The target is a universal stress protein from Burkholderiales.

Target sequence: MYKKILVAVDGSHCSDLALDHAIGLAALCDADLQVVHVIDNGYLKYDMGYVDLTDLRAGLIKGGEELLAQAQEKAKARHVRCQTVMIDEIVALGDIAHQIRQLVESSAAELVVLGTHGRHGVSRLLLGSVAESLARQCPVPVLLVRAKDAT

Starting minibinder sequence: SEVAKLSLDERSELFKFLIYVLDALEKEGNLEEGKRDIREYFAENPQYRAFSSEVARAKTVEELKEALIRLIRELFANQ

The two are predicted to dock like this:
């Protein structure tokens, strides 16, 4: 039985399904749910020249805030205790799996839930890069949620 | 230009997609899969179709990466 469940969301269909499963499981276990969104700062590794990135970063942050607010509403509707976390670590340079692993350790989560693919993952791959990395290196059980094939 | 026709939300969504393709190209180096992903995305998002020709001309992974970076610079260049 899990007492604390962590779910990662990025706005993809797979992550929406993962959130629904995590909420249902938290309700069943009477567990605390934590919903995490990691801002992908991986673009900083590319040389983009002299460009003002203020509007870009504001858009990334706004999108993450909206995503977490929607997740909170879903959990609240199911009477699941829910906290949200947005991670925006520039030095991580887009290593999303690493940031999730650090949160698992600091939060004492007992299960991590995520979609098999991210926002733009291709269906012909078995796993997206974050899911693959967590499956290899996460210190707690990982529940991967796959979208069904069309119909 | 063509960027001026896009809202900030549309530019931000395109940016996220272009970074996704850049990361996939860097990890896997598959030109044809990169081009296919872009073609499918623009088919689903016709507001971006004006950017197709620059991307379609790329003949190597490095040329495609360079085209994507140029497009990102255009999305957020000072007006």
């Amino acid at each position: 039985m899990y007492k604390k469940i962590l779910v990662a969301v990025d706005g993809s269909h797979c992550s929406d399904l993962a959130l629904d499963h995590a909420i249902g499981l938290a309700a069943l276990c009477d567990a605390d749910l934590q919903v995490v969104h990691v801002i992908d700062n991986g673009y900083l590794k590319y040389d983009m020249g002299y460009v003002d990135l203020t509007d870009l970063r504001a858009g990334l942050i706004k999108g993450g805030e909206e995503l977490l607010a929607q997740a909170q509403e879903k959990a609240k509707a199911r009477h699941v205790r829910c906290q949200t976390v947005m991670i925006d670590e520039i030095v991580a340079l887009g290593d999303i799996a690493h940031q999730i692993r650090q949160l698992v350790e600091s939060s004492a989560a007992e299960l991590v839930v995520l979609g098999t693919h991210g926002r733009h993952g291709v269906s012909r791959l078995l796993l997206g890069s974050v899911a693959e990395s967590l499956a290899r290196q996460c210190p707690v059980p990982v529940l991967l949620v796959r979208a069904k094939d069309a119909t | 230009s063509e960027v001026a026709k896009l809202s900030l939300d549309e530019r931000s969504e395109l940016f996220k997609f272009l970074i996704y393709v850049l990361d996939a190209l860097e990890k896997e180096g598959n030109l044809e899969e990169g081009k296919r992903d872009i073609r499918e995305y623009f088919a689903e998002n016709p507001q971006y179709r004006a950017f197709s020709s620059e991307v379609a001309r790329a003949k190597t992974v490095e040329e495609l990466k360079e085209a994507l970076i140029r497009l990102i610079r255009e999305l957020f260049a000072n007006q």

Every structure and every effect on binding described here is computed, not measured.

## Step 1: I19Y

The starting design serves as the first reference. Its I19, in helix 1, rests against target Y43 and Y46. With tyrosine here the design ranks higher and becomes the reference.

Y19 keeps both aromatic neighbors and also reaches target G42, so the longer side chain probably fills the site better. Elsewhere, binder D9 and R11 form salt bridges with target K62 and D55, while binder D23 loses its bridge to K45.

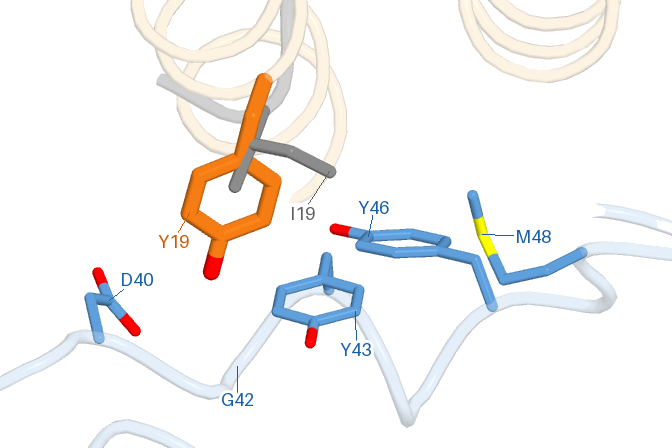
I19Y, with the old side chain in gray, the new one in orange, and target D40, G42, Y43, Y46 and M48 in blue. The close-ups each come from a single predicted structure, whose polar contacts are dashed; the text goes by what most predictions agree on, which may be fewer bonds.

## Step 2: I72M

Binder I72, in helix 4, lies against target M48. The methionine variant is predicted to bind better, and the replacement is carried forward.

M72 has the same partner, and binder F15 now touches M48 as well. A flexible, unbranched side chain may let these nonpolar groups settle together more closely.

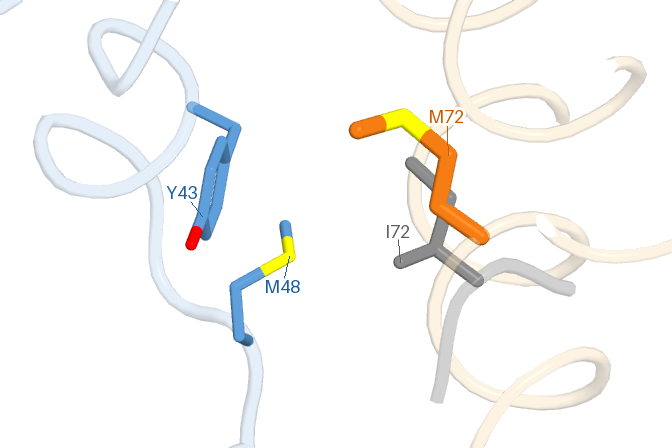
I72M beside target Y43 and M48.

## Step 3: D37E

In helix 2, binder D37 only grazes target G121. Lengthening it to glutamate leaves the ranking about the same, so the reference keeps D37.

E37 brushes target H120, G121 and V122 without settling against any of them. The extra reach seems to find no useful partner for the charge.

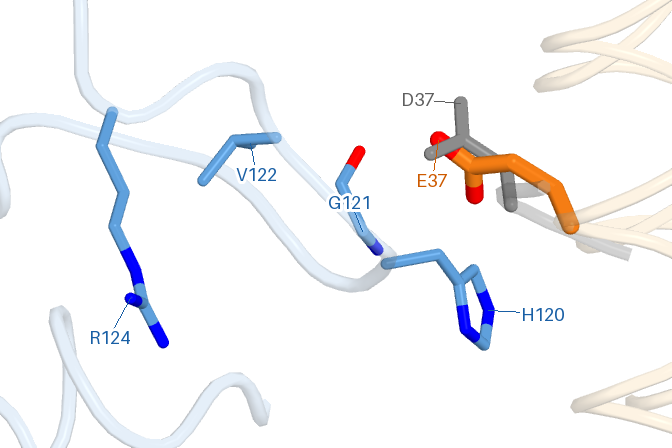
D37E near target H120, G121, V122 and R124.

## Step 4: K27L+F76M

Binder K27, in helix 1, has only a faint contact with target S129. Binder F76, in helix 4, lies against target D55 and L56 and shares a backbone hydrogen bond with D52. The double replacement ranks lower and is dropped.

L27 skims target L125 and S129, while M76 touches V51 in place of the ring's former partners. Losing that aromatic packing is a plausible cause, although neither replacement is tested alone.

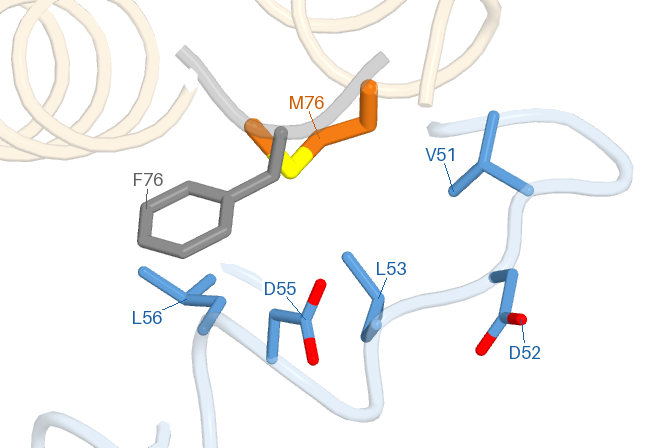
F76M with target V51, D52, L53, D55 and L56.

## Step 5: D37Y

Binder D37, still in marginal contact with target G121, is exchanged for a large aromatic residue. Predicted binding is essentially unchanged, and the reference stands.

Y37 does lean on target V122, and binder R36 is no longer close to the like charge of target R124. Both changes look favorable, so their lack of effect suggests that this edge of the interface contributes little.

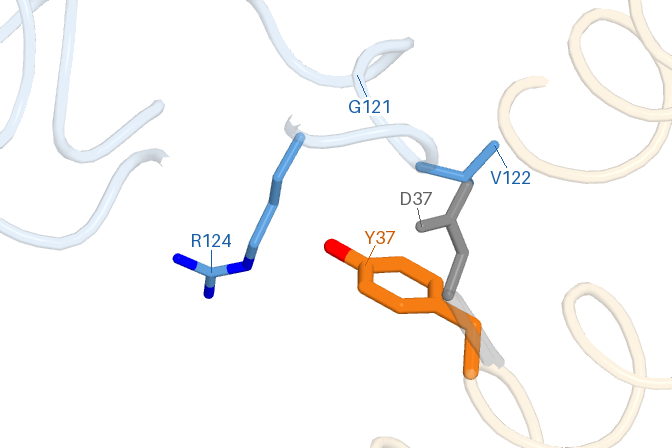
D37Y alongside target G121, V122 and R124.

## Step 6: M72R

Arginine takes the place of binder M72, the helix 4 residue lying against target M48. This design ranks far lower, and M72 stays.

The prediction gives no reliable placement of the binder, so there are no new contacts to describe. A likely explanation is that the site suits nonpolar groups such as isoleucine and methionine, and that burying a charge there is costly.

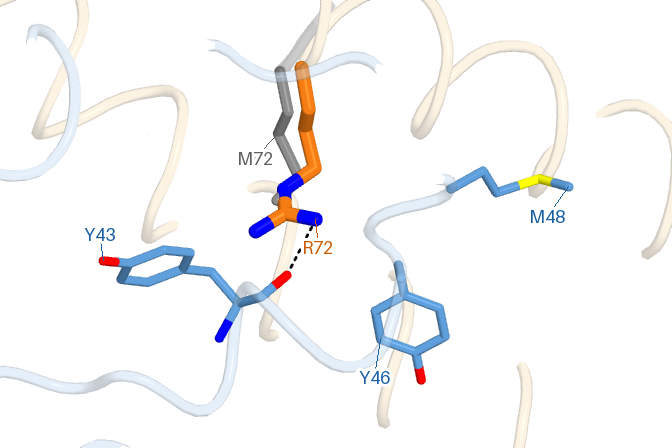
M72R with target Y43, Y46 and M48.

## Step 7: F15I

From helix 1, binder F15 spans target Y43, M48 and L56. With isoleucine in its place, the design is predicted to bind much worse and is set aside.

I15 reaches only L56. It is still hydrophobic, but its shorter, branched shape apparently cannot bridge the patch as the ring does. Binder F76 also loses its backbone hydrogen bond to target D52.

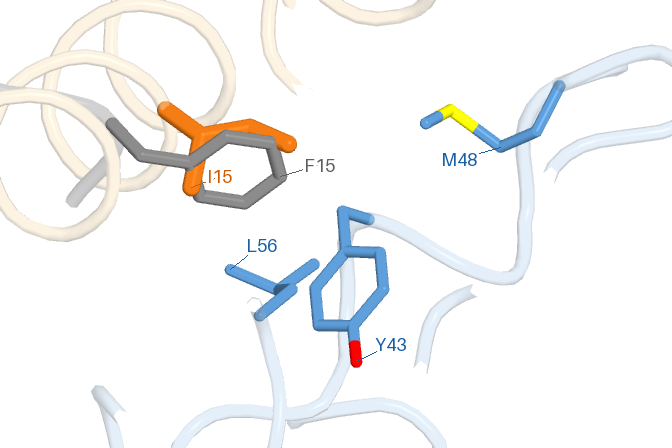
F15I facing target Y43, M48 and L56.

## Step 8: E33I

Binder E33, in helix 2, forms a salt bridge with target R124. The isoleucine variant ranks about level with the reference and is not adopted.

I33 has no lasting contact with the target, and the close approach of binder R36 to target R124 also disappears. The lost attraction and the relieved repulsion may cancel, or the salt bridge may simply be worth little.

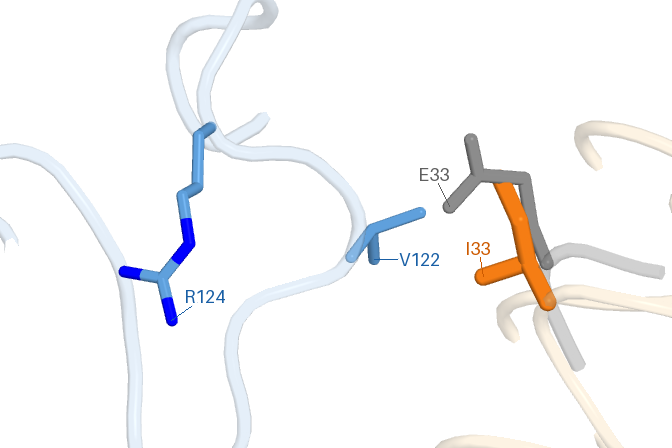
E33I near target V122 and R124.

## Step 9: K16M

Binder K16, in helix 1, touches target L60 and holds its positive charge near target R119. Methionine is predicted to bind better, and this design becomes the reference.

The binder shifts on the target, with M16 fitting against Y43, L56 and L60. Binder F15 gains target L53, binder Y19 hydrogen-bonds to target D40, and binder E26 meets target Y46. Methionine offers a reach like lysine's without the charge, which probably both relieves repulsion and suits the leucine-lined surface.

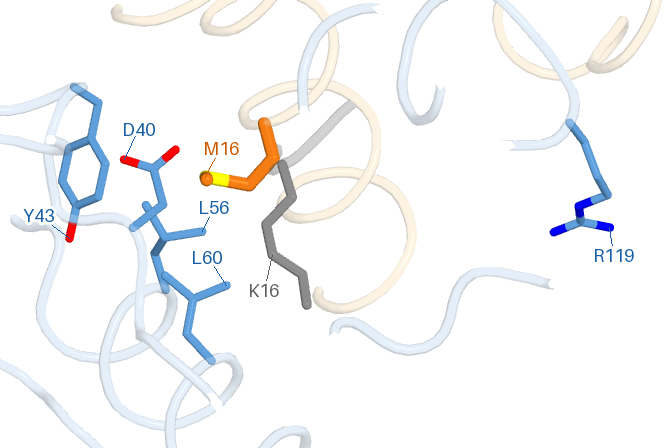
K16M among target D40, Y43, L56, L60 and R119.

## Step 10: S12Y+Y19G

Both positions are in binder helix 1. S12 scarcely reaches target L56, whereas Y19 sits against target D40, G42, Y43 and Y46 and hydrogen-bonds to D40. Together the replacements rank far lower, and neither is kept.

Y12 lies on target L56 and L60, but G19 makes no stable contact, and binder M16 loses target Y43 and L56. Glycine leaves a gap and tends to destabilize helices, making it the likelier cause, though the bulky Y12 could contribute.

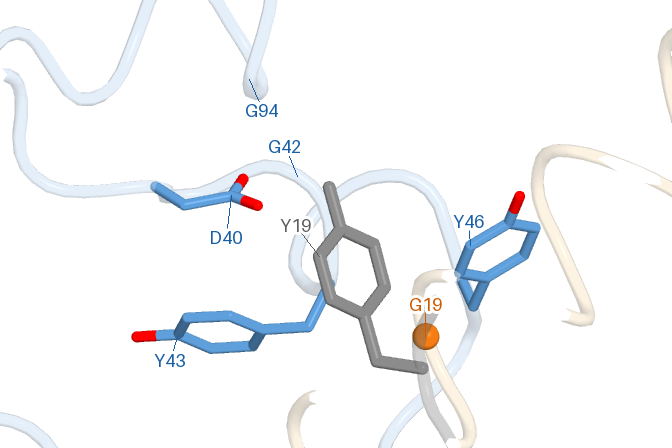
Y19G with target D40, G42, Y43, Y46 and G94.

## Step 11: L22W

Binder L22, in helix 1, rests on the ring of target Y46. Tryptophan makes no appreciable difference to the ranking, so leucine remains.

W22 also rests on Y46, but the binder moves. Its L8 gains target A58 and G59, while its F15 loses target M48 and L53. The larger ring seems to trade contacts in one place for contacts in another.

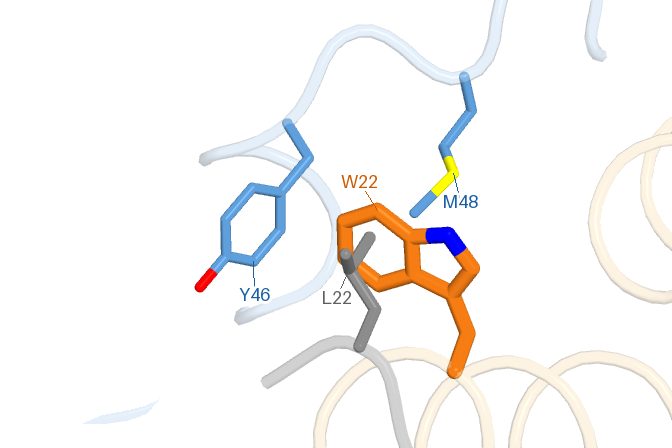
L22W beside target Y46 and M48.

## Step 12: R73H

Binder R73, in helix 4, runs along target D47, M48 and V51, forming a salt bridge with D47 and a hydrogen bond to its backbone. The histidine variant is predicted to bind about as well, and the reference is unchanged.

H73 instead hydrogen-bonds to the backbone of target Y50, while binder I69 picks up target M48 and binder F17 picks up target H120. These may compensate, or the arginine's contacts may matter less than they appear to.

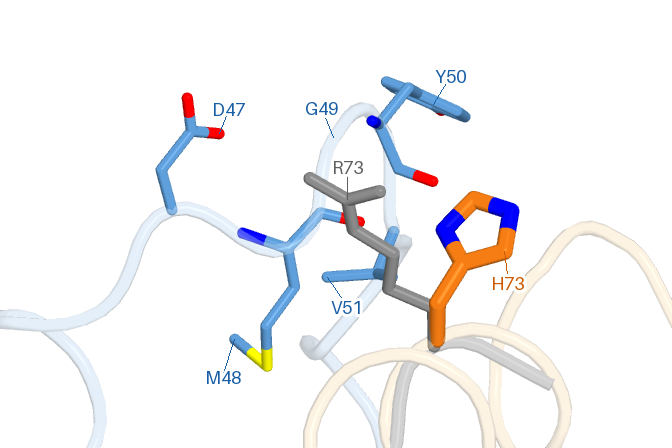
R73H along target D47, M48, G49, Y50 and V51.

## Step 13: L22K

Lysine replaces binder L22, whose partner is target Y46. The result ranks lower and is discarded.

K22 still touches Y46, but the binder shifts. Its F15 loses target L53, its M16 loses target L56, and its Y19 no longer hydrogen-bonds to target D40. Since leucine and tryptophan perform alike here, the charge is a more likely problem than the size.

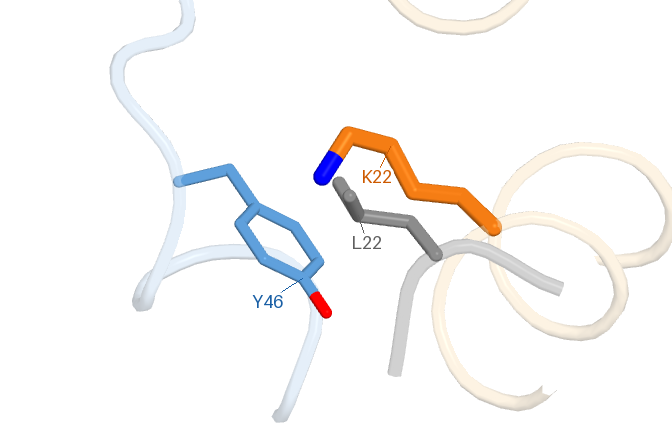
L22K next to target Y46.

## Step 14: Y19E

Binder Y19 contacts target G42, Y43 and Y46, and both touches and hydrogen-bonds to D40. With glutamate the design ranks roughly the same, and Y19 stays in the reference.

E19 retains G42, Y43 and Y46, although it puts a negative charge near D40. Binder E13 also gains a salt bridge with target R119, which may offset that cost. Reaching across this site seems to matter more than having an aromatic ring or the hydrogen bond.

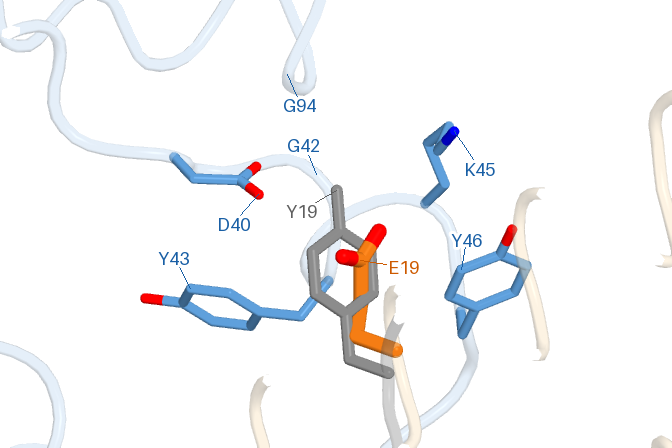
Y19E among target D40, G42, Y43, K45 and Y46.

## Step 15: F17V

Binder F17, in helix 1, makes only glancing contact with target V122. Shrinking it to valine has little effect on predicted binding, and the replacement is not carried forward.

V17 touches target H120, and the rest of the interface is undisturbed. The ring at this position appears to contribute little.

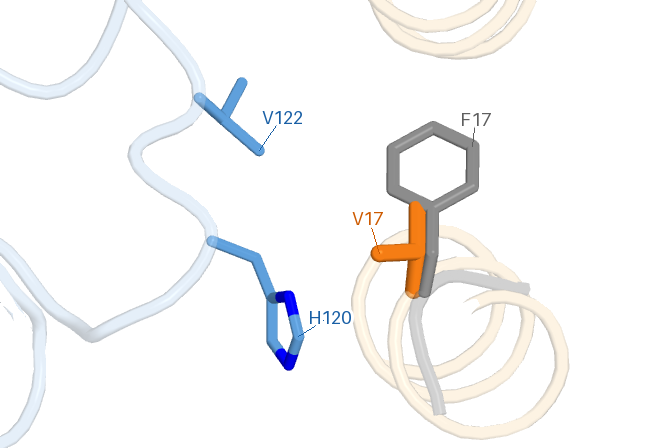
F17V near target H120 and V122.

## Step 16: D23I

Binder D23, in helix 1, forms a salt bridge with target K45 and a hydrogen bond with target Y46. Isoleucine ranks on a par with it, so the reference keeps D23.

I23 gives up both interactions and only brushes Y46. Meanwhile binder E26 hydrogen-bonds to Y46, and binder E28 pairs with target R124. These nearby acidic residues may make up for the loss.

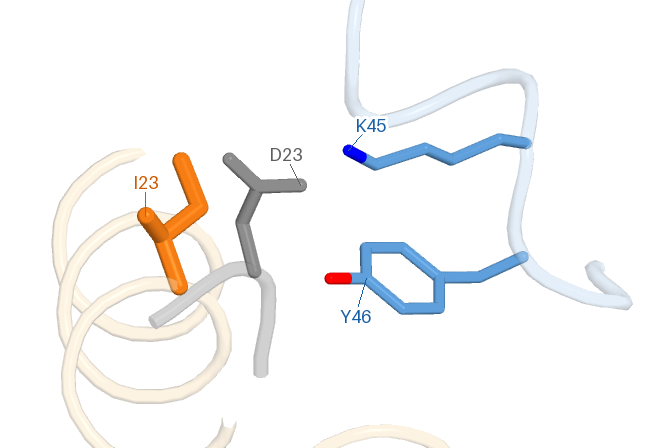
D23I beside target K45 and Y46.

## Step 17: F15V

In the current reference, binder F15 is in contact with target Y43, M48, L53 and L56. The valine variant is predicted to bind worse, and F15 is retained.

Only a light touch on L56 remains. As with isoleucine, a small branched side chain seems unable to cover the hydrophobic patch that phenylalanine spans.

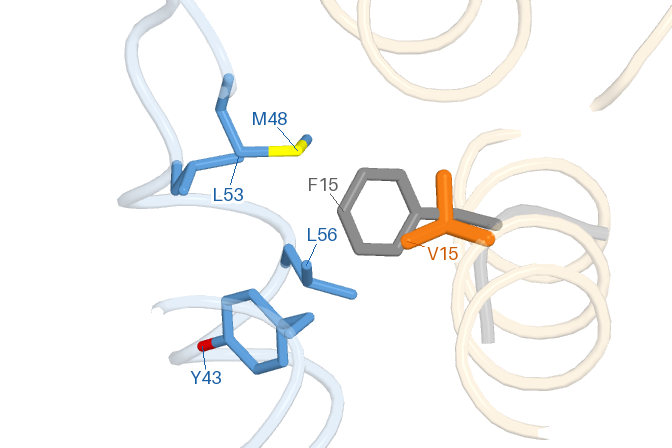
F15V facing target Y43, M48, L53 and L56.

## Step 18: L8V

Binder L8, early in helix 1, leans on target D55. The ranking hardly moves with valine, which leaves the reference as it is.

V8 keeps the same partner, while binder E26 loses its contact with target Y46. The shorter side chain is apparently enough beside this polar target residue.

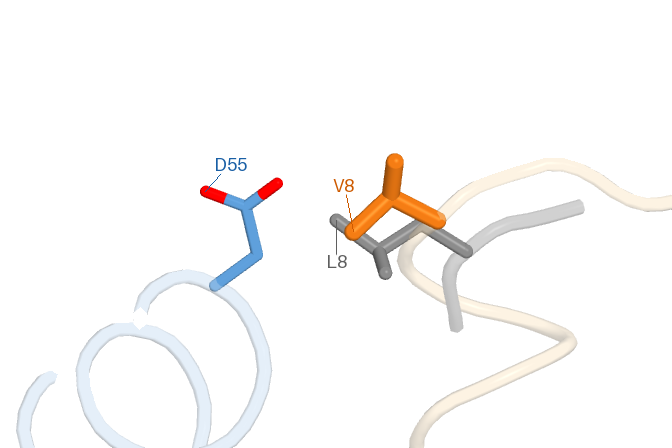
L8V next to target D55.

## Step 19: S12I+E26A

In binder helix 1, S12 just brushes target L56, and E26 lies against target Y46. The pair of replacements ranks higher and gives the new reference.

I12 settles against target L56 and G59, although binder M16 loses L56, and A26 retains only slight contact with Y46. Added nonpolar packing at position 12 is a plausible reason, since the target's glycine leaves room for a larger neighbor. Alanine may also favor the helix, and the two effects cannot be separated.

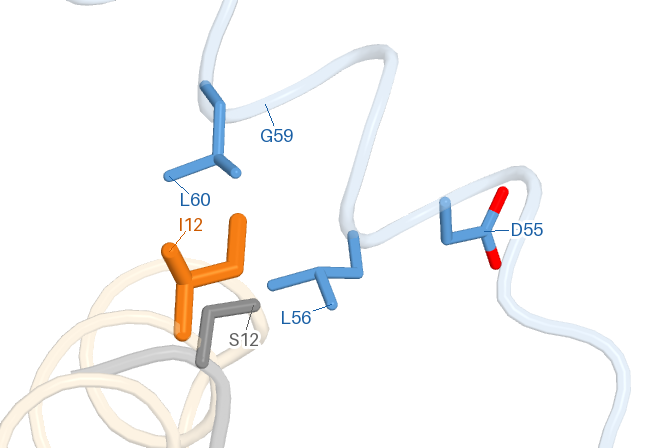
S12I with target D55, L56, G59 and L60.

## The final design

The best design overall carries S12I+K16M+Y19 in helix 1 alongside A26, and M72 in helix 4; relative to the start, that is S12I+K16M+I19Y+E26A+I72M. It ranks far higher than the starting design, and its interface is predicted with confidence.

Final sequence: SEVAKLSLDERIELFMFLYYVLDALAKEGNLEEGKRDIREYFAENPQYRAFSSEVARAKTVEELKEALIRLMRELFANQ

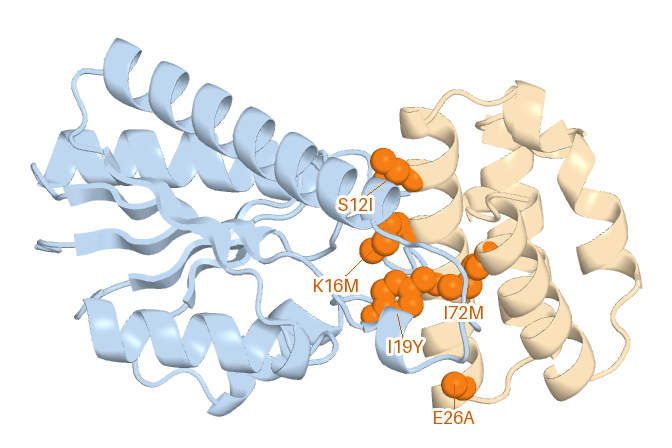
The whole final complex, with the target in pale blue, the binder in pale orange, and side chains that differ from the start as orange spheres.

## What this target wants from a binder

The predictions favor nonpolar coverage of the target patch formed by Y43, Y46, M48, L53, L56 and L60, supplied by binder helices 1 and 4. In helix 1, they favor phenylalanine at 15, methionine over lysine at 16, and a hydrophobic residue at 22. Position 19 does best with a side chain long enough to reach target G42 as well as Y43 and Y46, which both tyrosine and glutamate manage. Isoleucine at 12 and alanine at 26 are supported only as a pair. In helix 4, methionine at 72 suits target M48, and phenylalanine at 76 is probably worth keeping.

The predictions disfavor positive charge at binder positions 16, 22 and especially 72, and smaller branched residues at 15. Glycine at 19 is suspect, though it is seen only with another replacement. The replacements tried at binder 8, 17, 23, 33, 37 and 73 change little, even when they remove salt bridges or add contacts with the target loop from H120 to R124. Overall, predicted binding depends more on a close fit to the hydrophobic patch than on the polar contacts around it.